# Nanobody mutations against a Thermoprotei DNA-binding protein

The target is a DNA-binding protein from Thermoprotei.

Target sequence: MIPVGAVVLSELARSRGSLLDRELYENVRKVMEAFGVELSRSEFNKILMTLELRGYIRVEGVKRDARIVHLVRIPHHRPHTRQHG

Starting nanobody, numbered sequentially along the chain: QVQLVESGGGSVQAGGSLRLSCAASGQLSSDYILGWFRQAPGKEREGVAALLPIIGQTYYADSVKGRFTVSLDNAKNTVYLQMNSLKPEDTALYYCAAVEPVSIGGGYDEVKSYWGQGTQVTVSA

The two are predicted to dock like this:
Amino acid sequence: MIPVGAVVLSELARSRGSLLDRELYENVRKVMEAFGVELSRSEFNKILMTLELRGYIRVEGVKRDARIVHLVRIPHHRPHTRQHG
Amino acid sequence: QVQLVESGGGSVQAGGSLRLSCAASGQLSSDYILGWFRQAPGKEREGVAALLPIIGQTYYADSVKGRFTVSLDNAKNTVYLQMNSLKPEDTALYYCAAVEPVSIGGGYDEVKSYWGQGTQVTVSA
């Protein structure tokens, strides 16, 4: 129900726009588990690939098995927190 | 530390409407991930709606899309769930939840979740 990709973008946004892959995965996994949803590393990797293909993030390799995930943009077209009377 | 108190539940006939409220007694920051969940007897708890203020996005379970609307009133520190066109299968105990993500610059084992005690919604045919 809660899209994992949305949680990924939210975690990046609150972390000044970037996080190490390992830290991002752990944070997102813990958030999803707090809502009762398990998140495998494989599923997370697929989410990152999709977000990068759509231009929302960029994944940068910095060492043999270390990567940084950067927020590029958020799909922000219609506010959902709009006040109504 | 946040305490959540749901209200607005009750009994209603199919086709009716209810608005649930979730008042937070502590400070809700835009970093929190907010949601409504429900659990019917004999079923697993399921997510109904979510709101992620920092990215300005809302999400809904397919079973409620188009009928339910989640919103946040920052001034009142209150999350709402407007439920329209209610069906008997919407009968459940409804929970408000807030997840405080890992503290920026702090330990990432500090994902904290806060849950209300729930408010009962009963929809009769």
């Amino acid at each position: 129900m809660i899209p994992v990709g949305a949680v990924v973008l939210s975690e990046l946004a609150r972390s000044r726009g970037s996080l190490l892959d390992r830290e991002l995965y752990e944070n997102v996994r813990k958030v999803m588990e707090a809502f009762g949803v398990e998140l495998s590393r494989s599923e997370f990797n697929k989410i990152l690939m999709t977000l990068e293909l759509r231009g929302y993030i960029r994944v940068e390799g910095v060492k043999r098995d270390a990567r940084i995930v950067h927020l590029v943009r958020i799909p922000h077209h219609r506010p959902h927190t709009r006040q109504h009377g | 530390q946040v305490q959540l108190v749901e209200s607005g539940g009750g009994s209603v006939q199919a086709g009716g409407s209810l608005r649930l409220s979730c008042a937070a007694s502590g400070q809700l920051s835009s970093d929190y991930i907010l949601g409504w969940f429900r659990q019917a007897p004999g079923k697993e708890r399921e997510g109904v709606a979510a709101l992620l203020p920092i990215i300005g996005q809302t999400y809904y379970a397919d079973s409620v899309k188009g009928r339910f609307t989640v919103s946040l009133d920052n001034a009142k520190n209150t999350v709402y769930l407007q439920m329209n066109s209610l069906k008997p299968e919407d009968t459940a105990l409804y929970y408000c939840a807030a997840v405080e993500p890992v503290s920026i610059g702090g330990g990432y084992d500090e994902v904290k979740s806060y849950w209300g005690q729930g408010t009962q919604v009963t929809v009769s045919a």

All structures and outcomes here are computed rather than measured, so real binding may differ.

## CDR2 and the target's first helix

Q: What happens when the nanobody's CDR2 receives L52F?

A: The mutant ranks far better and becomes the working design. L52 lies against target A6 and V7, and F52 keeps both while reaching target P3. The broad aromatic ring probably covers this patch of small nonpolar residues more fully.

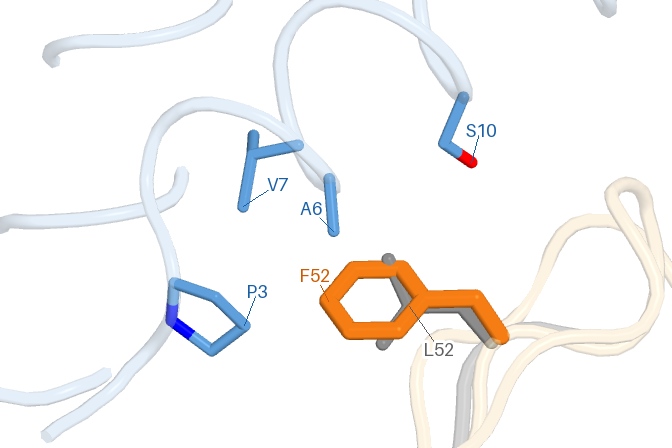
L52F beside target P3, A6, V7 and S10, with the old side chain gray, the new one orange and target residues blue. Each close-up shows one of several predicted models, with close polar atoms joined by dashes; only those that persist from model to model count as bonds in the text.

Q: How does I55V, further along CDR2, fare?

A: It is predicted to be strongly deleterious and is dropped. I55 rests on target L9 and I74, while V55 touches these and target S10. The contacts alone do not explain the loss, though valine, one carbon smaller, may fill the space less snugly.

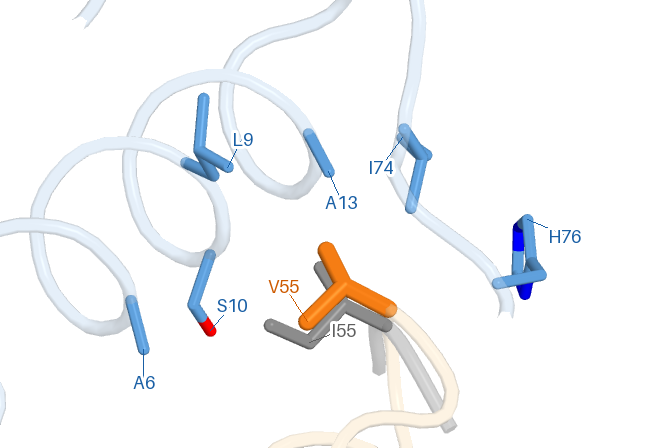
I55V with target L9, S10, I74 and their neighbors.

## CDR3 near target A34 and F35

Q: What does S113Q do at the end of CDR3?

A: It ranks far worse, so S113 stays. Both side chains touch target A34, but the binder's framework residue W115 loses contact with target F35. Disturbing that aromatic pairing may be the cost.

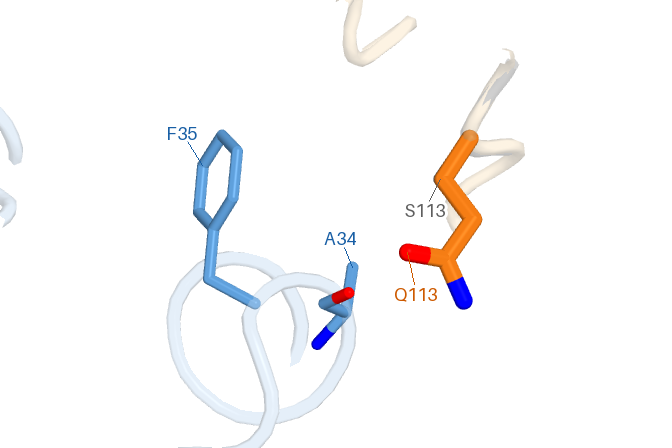
S113Q next to target A34 and F35.

Q: And S113I, at the same position?

A: This mutation is predicted to be neutral and is not kept. Isoleucine adds target F35 to the contact with A34, but binder I33 loses target F35 and binder V99 loses target A34. The nonpolar gain and losses plausibly cancel.

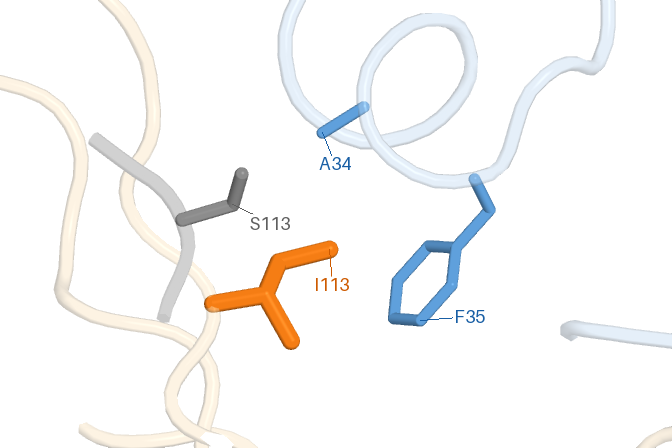
S113I next to target A34 and F35.

## CDR2 and CDR3 across the target's helices

Q: What comes of combining F52H in CDR2 with A97I, P101A and G106D in CDR3?

A: The set is predicted to impair binding greatly and is discarded. In the working design, F52 covers target P3, A6 and V7, A97 grazes target F35, P101 meets target R14, and G106 has no stable partner. The mutant cannot be placed reliably, so its contacts are unknown. Polar histidine may suit the nonpolar patch poorly, but no single mutation can be blamed.

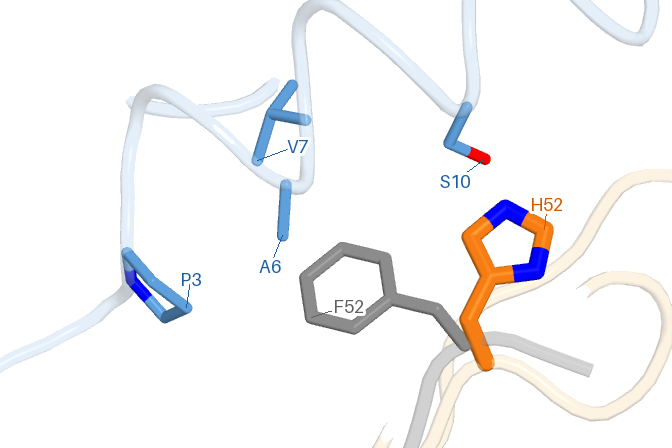
F52H overlaid on the earlier design's pose, with target P3, A6, V7 and S10.

Q: How does I55G in CDR2 fare together with A97V, V99Y and V111T in CDR3?

A: The mutant ranks far worse, leaving the working design unchanged. Beforehand, I55 contacts target L9 and I74, while A97, V99 and V111 together face target K30, V31, A34 and F35. Afterward, the binding arrangement is too uncertain to read. Glycine removes a side chain, valine and tyrosine add bulk, and threonine adds polarity, any of which could upset nonpolar packing.

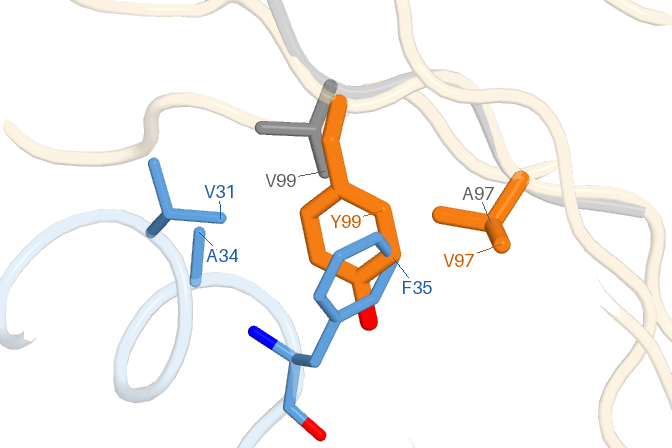
V99Y and A97V overlaid on the earlier design's pose, with target V31, A34 and F35.

Q: What is the effect of P101G alone in CDR3?

A: The ranking hardly moves, and proline is retained. P101 leans on target R14, whereas glycine makes no lasting contact. The nanobody shifts, its V102 losing a backbone hydrogen bond to target R14 and its A97 settling against target F35. The proline contact appears dispensable here.

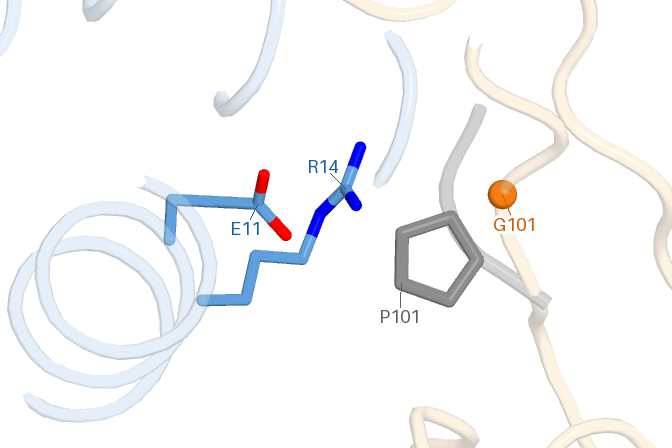
P101G near target E11 and R14.

Q: How does V99F in CDR3 compare with the working design?

A: It is predicted to be beneficial and is carried forward. Both residues contact target A34 and F35, but the nanobody repositions. Binder G107 gains a backbone hydrogen bond to target N27, and binder D109 forms a salt bridge with target R14 while nearing the like-charged target E11.

In exchange, binder F37 and F52 lose target I2 and P3 respectively, and binder V102 loses its bond to target R14. The benefit may come from the overall rearrangement more than from the ring's own contacts.

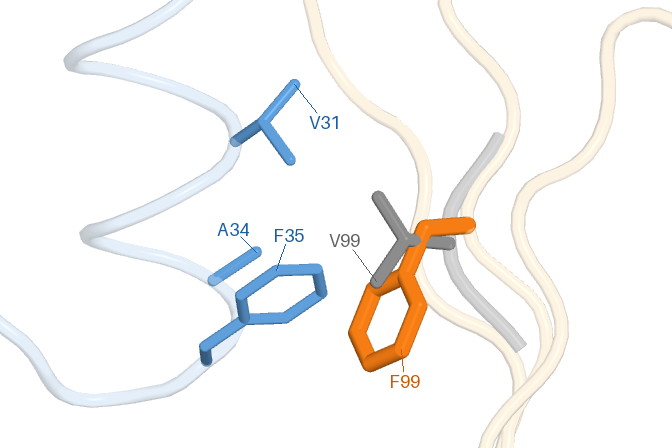
V99F facing target V31, A34 and F35.

Q: What follows from I55A in CDR2?

A: Predicted binding is greatly impaired, and I55 remains. Isoleucine spans target L9, S10 and I74, but alanine reaches only S10. The nanobody moves, gaining a salt bridge from its D31 to target R14 and losing the bond from its G107 to target N27, among other changes. As with valine, a smaller side chain seems to underfill this hydrophobic site.

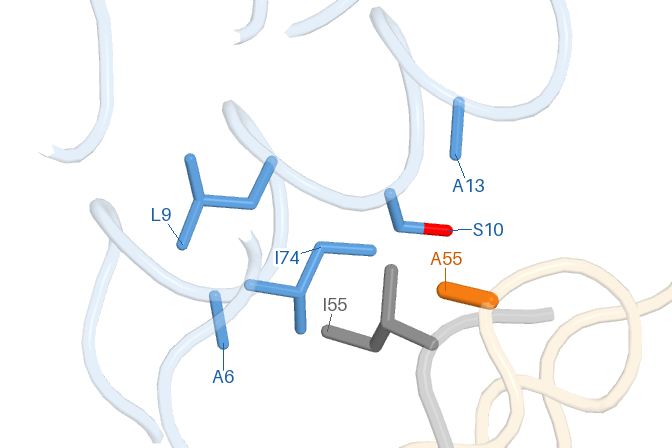
I55A among target A6, L9, S10, A13 and I74.

Q: What results from G56R in CDR2 plus F99V, E100R and D109S in CDR3?

A: This mutant ranks better and becomes the working design, with valine back at 99. D109 pairs with target R14 but sits near the negative target E11. S109 hydrogen bonds to target R14 instead and keeps the backbone bonds to target N27 and K30.

V99 still touches target A34 and F35, binder F37 and F52 regain target I2 and P3, and positions 56 and 100 make no consistent contact before or after. Relief of charge repulsion is a plausible contributor, but no mutation is isolated.

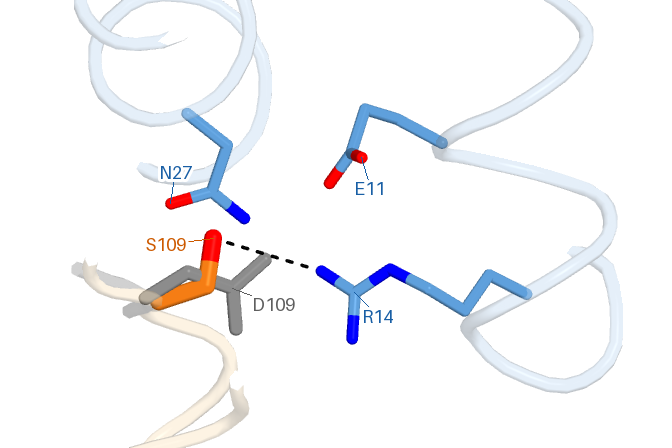
D109S with target E11, R14 and N27.

## CDR2 and the target loop around I74 and P75

Q: How is I55E in CDR2 received?

A: It ranks far worse and is set aside. I55 nestles among target A6, L9 and I74, and glutamate trades these for contact and a hydrogen bond with target S10. Binder I54 also loses target A13 and R14, and binder Q57 its bond to the target P75 backbone. A charged group seems a poor substitute for hydrophobic packing here.

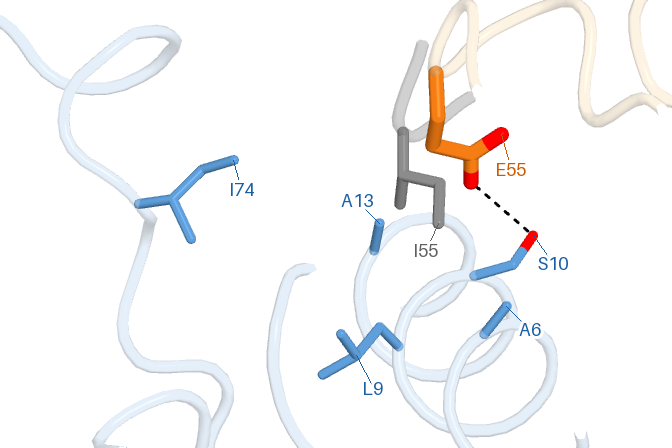
I55E among target A6, L9, S10, A13 and I74.

Q: What do F52L, I54R and Q57R in CDR2 do alongside S113Q in CDR3?

A: Together they are predicted to be deleterious and are not adopted. L52 touches target I2 and A6, where F52 covers P3, A6, V7 and S10. R54 keeps target A13 and R14, R57 keeps the bond to target P75 while leaning on H76 and H77, and position 113 still only brushes target A34. Earlier single mutants make F52L and S113Q suspects, though their shares cannot be separated.

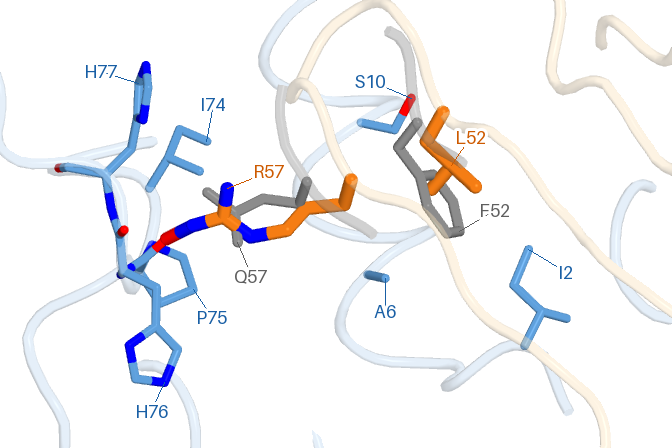
F52L and Q57R with target I2, A6, S10 and I74 through H77.

Q: Where does Q57F in CDR2 rank?

A: About level with the working design, which keeps Q57. Glutamine touches target P75 and hydrogen bonds to its backbone. Phenylalanine cannot make that bond but lies against target A6 and P75, while binder Y59 exchanges target A6 for M1 and I2. The new contacts may offset the lost ones.

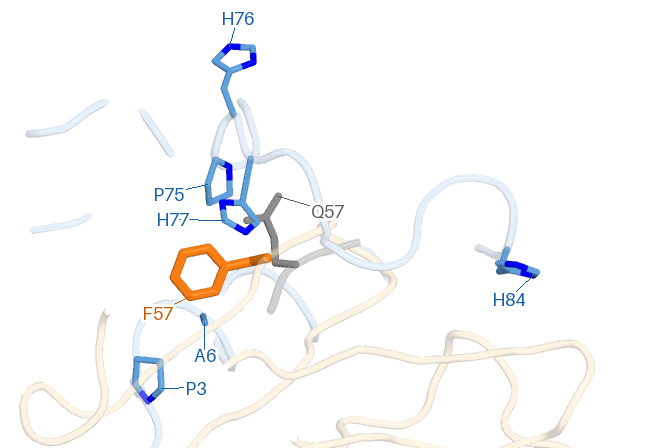
Q57F with target P3, A6, P75, H76 and H77.

## CDR3 along the target's helices

Q: What does S109N in CDR3 change?

A: Its predicted effect is neutral, so serine stays. Asparagine preserves the bonds to target R14, N27 and K30, adds one to target E11 and rests against target N27. Extra hydrogen bonds may bring little because polar groups give up water to form them.

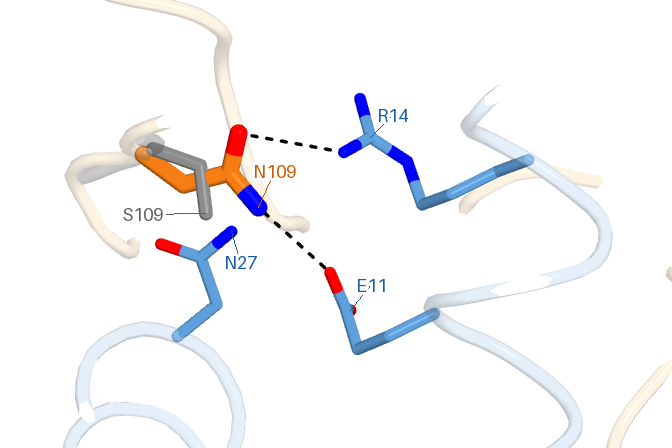
S109N with target E11, R14 and N27.

Q: What about S113E in CDR3?

A: The mutant ranks about the same and is not retained. Serine only skims target A34, and glutamate contacts it more fully to no evident advantage. Since glutamate and isoleucine are tolerated, size alone cannot explain the S113Q result.

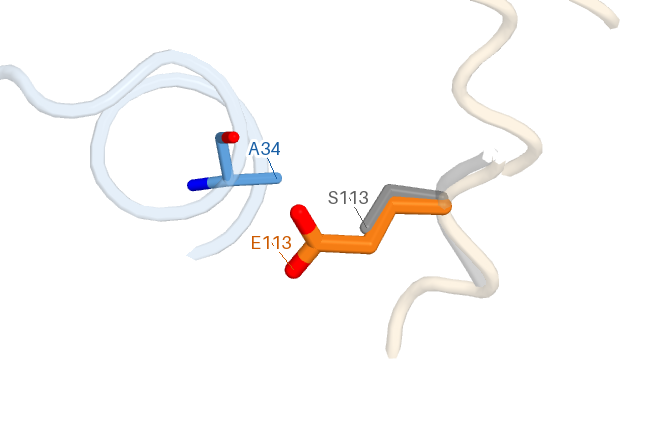
S113E beside target A34.

## CDR2 near the target's C-terminal tail

Q: How does T58I in CDR2 turn out?

A: It is predicted to be neutral, and T58 is kept. Threonine has no regular target partner, and isoleucine just grazes target H77 while binder F52 loses target S10. The added hydrophobic surface apparently finds little to cover.

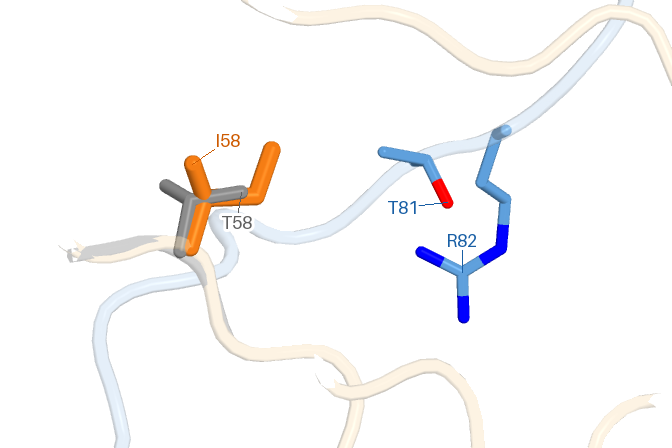
T58I with target T81 and R82.

Q: And T58S?

A: The ranking is essentially unchanged, and the working design stands. Neither threonine nor serine engages the target consistently, so removing a methyl group probably matters little.

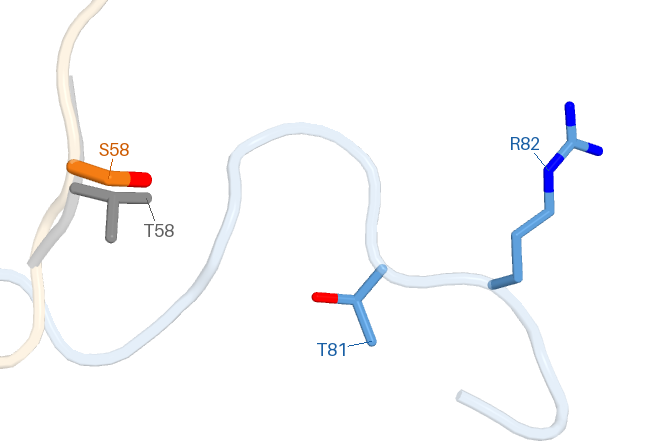
T58S with target T81 and R82.

## The whole interface

The best design overall carries L52F, G56R, E100R and D109S. It ranks far better than the start, and its interface is predicted with confidence.

Final sequence: QVQLVESGGGSVQAGGSLRLSCAASGQLSSDYILGWFRQAPGKEREGVAALFPIIRQTYYADSVKGRFTVSLDNAKNTVYLQMNSLKPEDTALYYCAAVRPVSIGGGYSEVKSYWGQGTQVTVSA

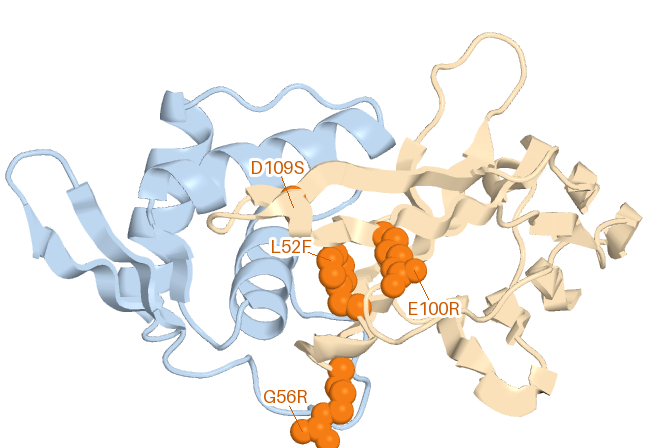
The final complex, with the target pale blue, the binder pale orange and side chains that differ from the start as orange spheres.

The predictions favor a hydrophobic CDR2 anchor, with phenylalanine at 52 over target P3, A6 and V7, and isoleucine at 55 against target A6, L9 and I74. Binder I33, F37, V99 and W115 form a second nonpolar cluster around target F35, with V111 nearby on target K30 and V31. Position 99 also accepts phenylalanine.

At binder position 109, they favor an uncharged hydrogen-bonding residue, serine or asparagine, near target E11 and R14, although the advantage over aspartate appears only alongside other mutations, including arginines at 56 and 100. Binder positions 57, 58 and 101 tolerate the single mutations tried, without gain. The changes to avoid, by these predictions, are shrinking or charging position 55, giving up the phenylalanine at 52, and placing glutamine at 113.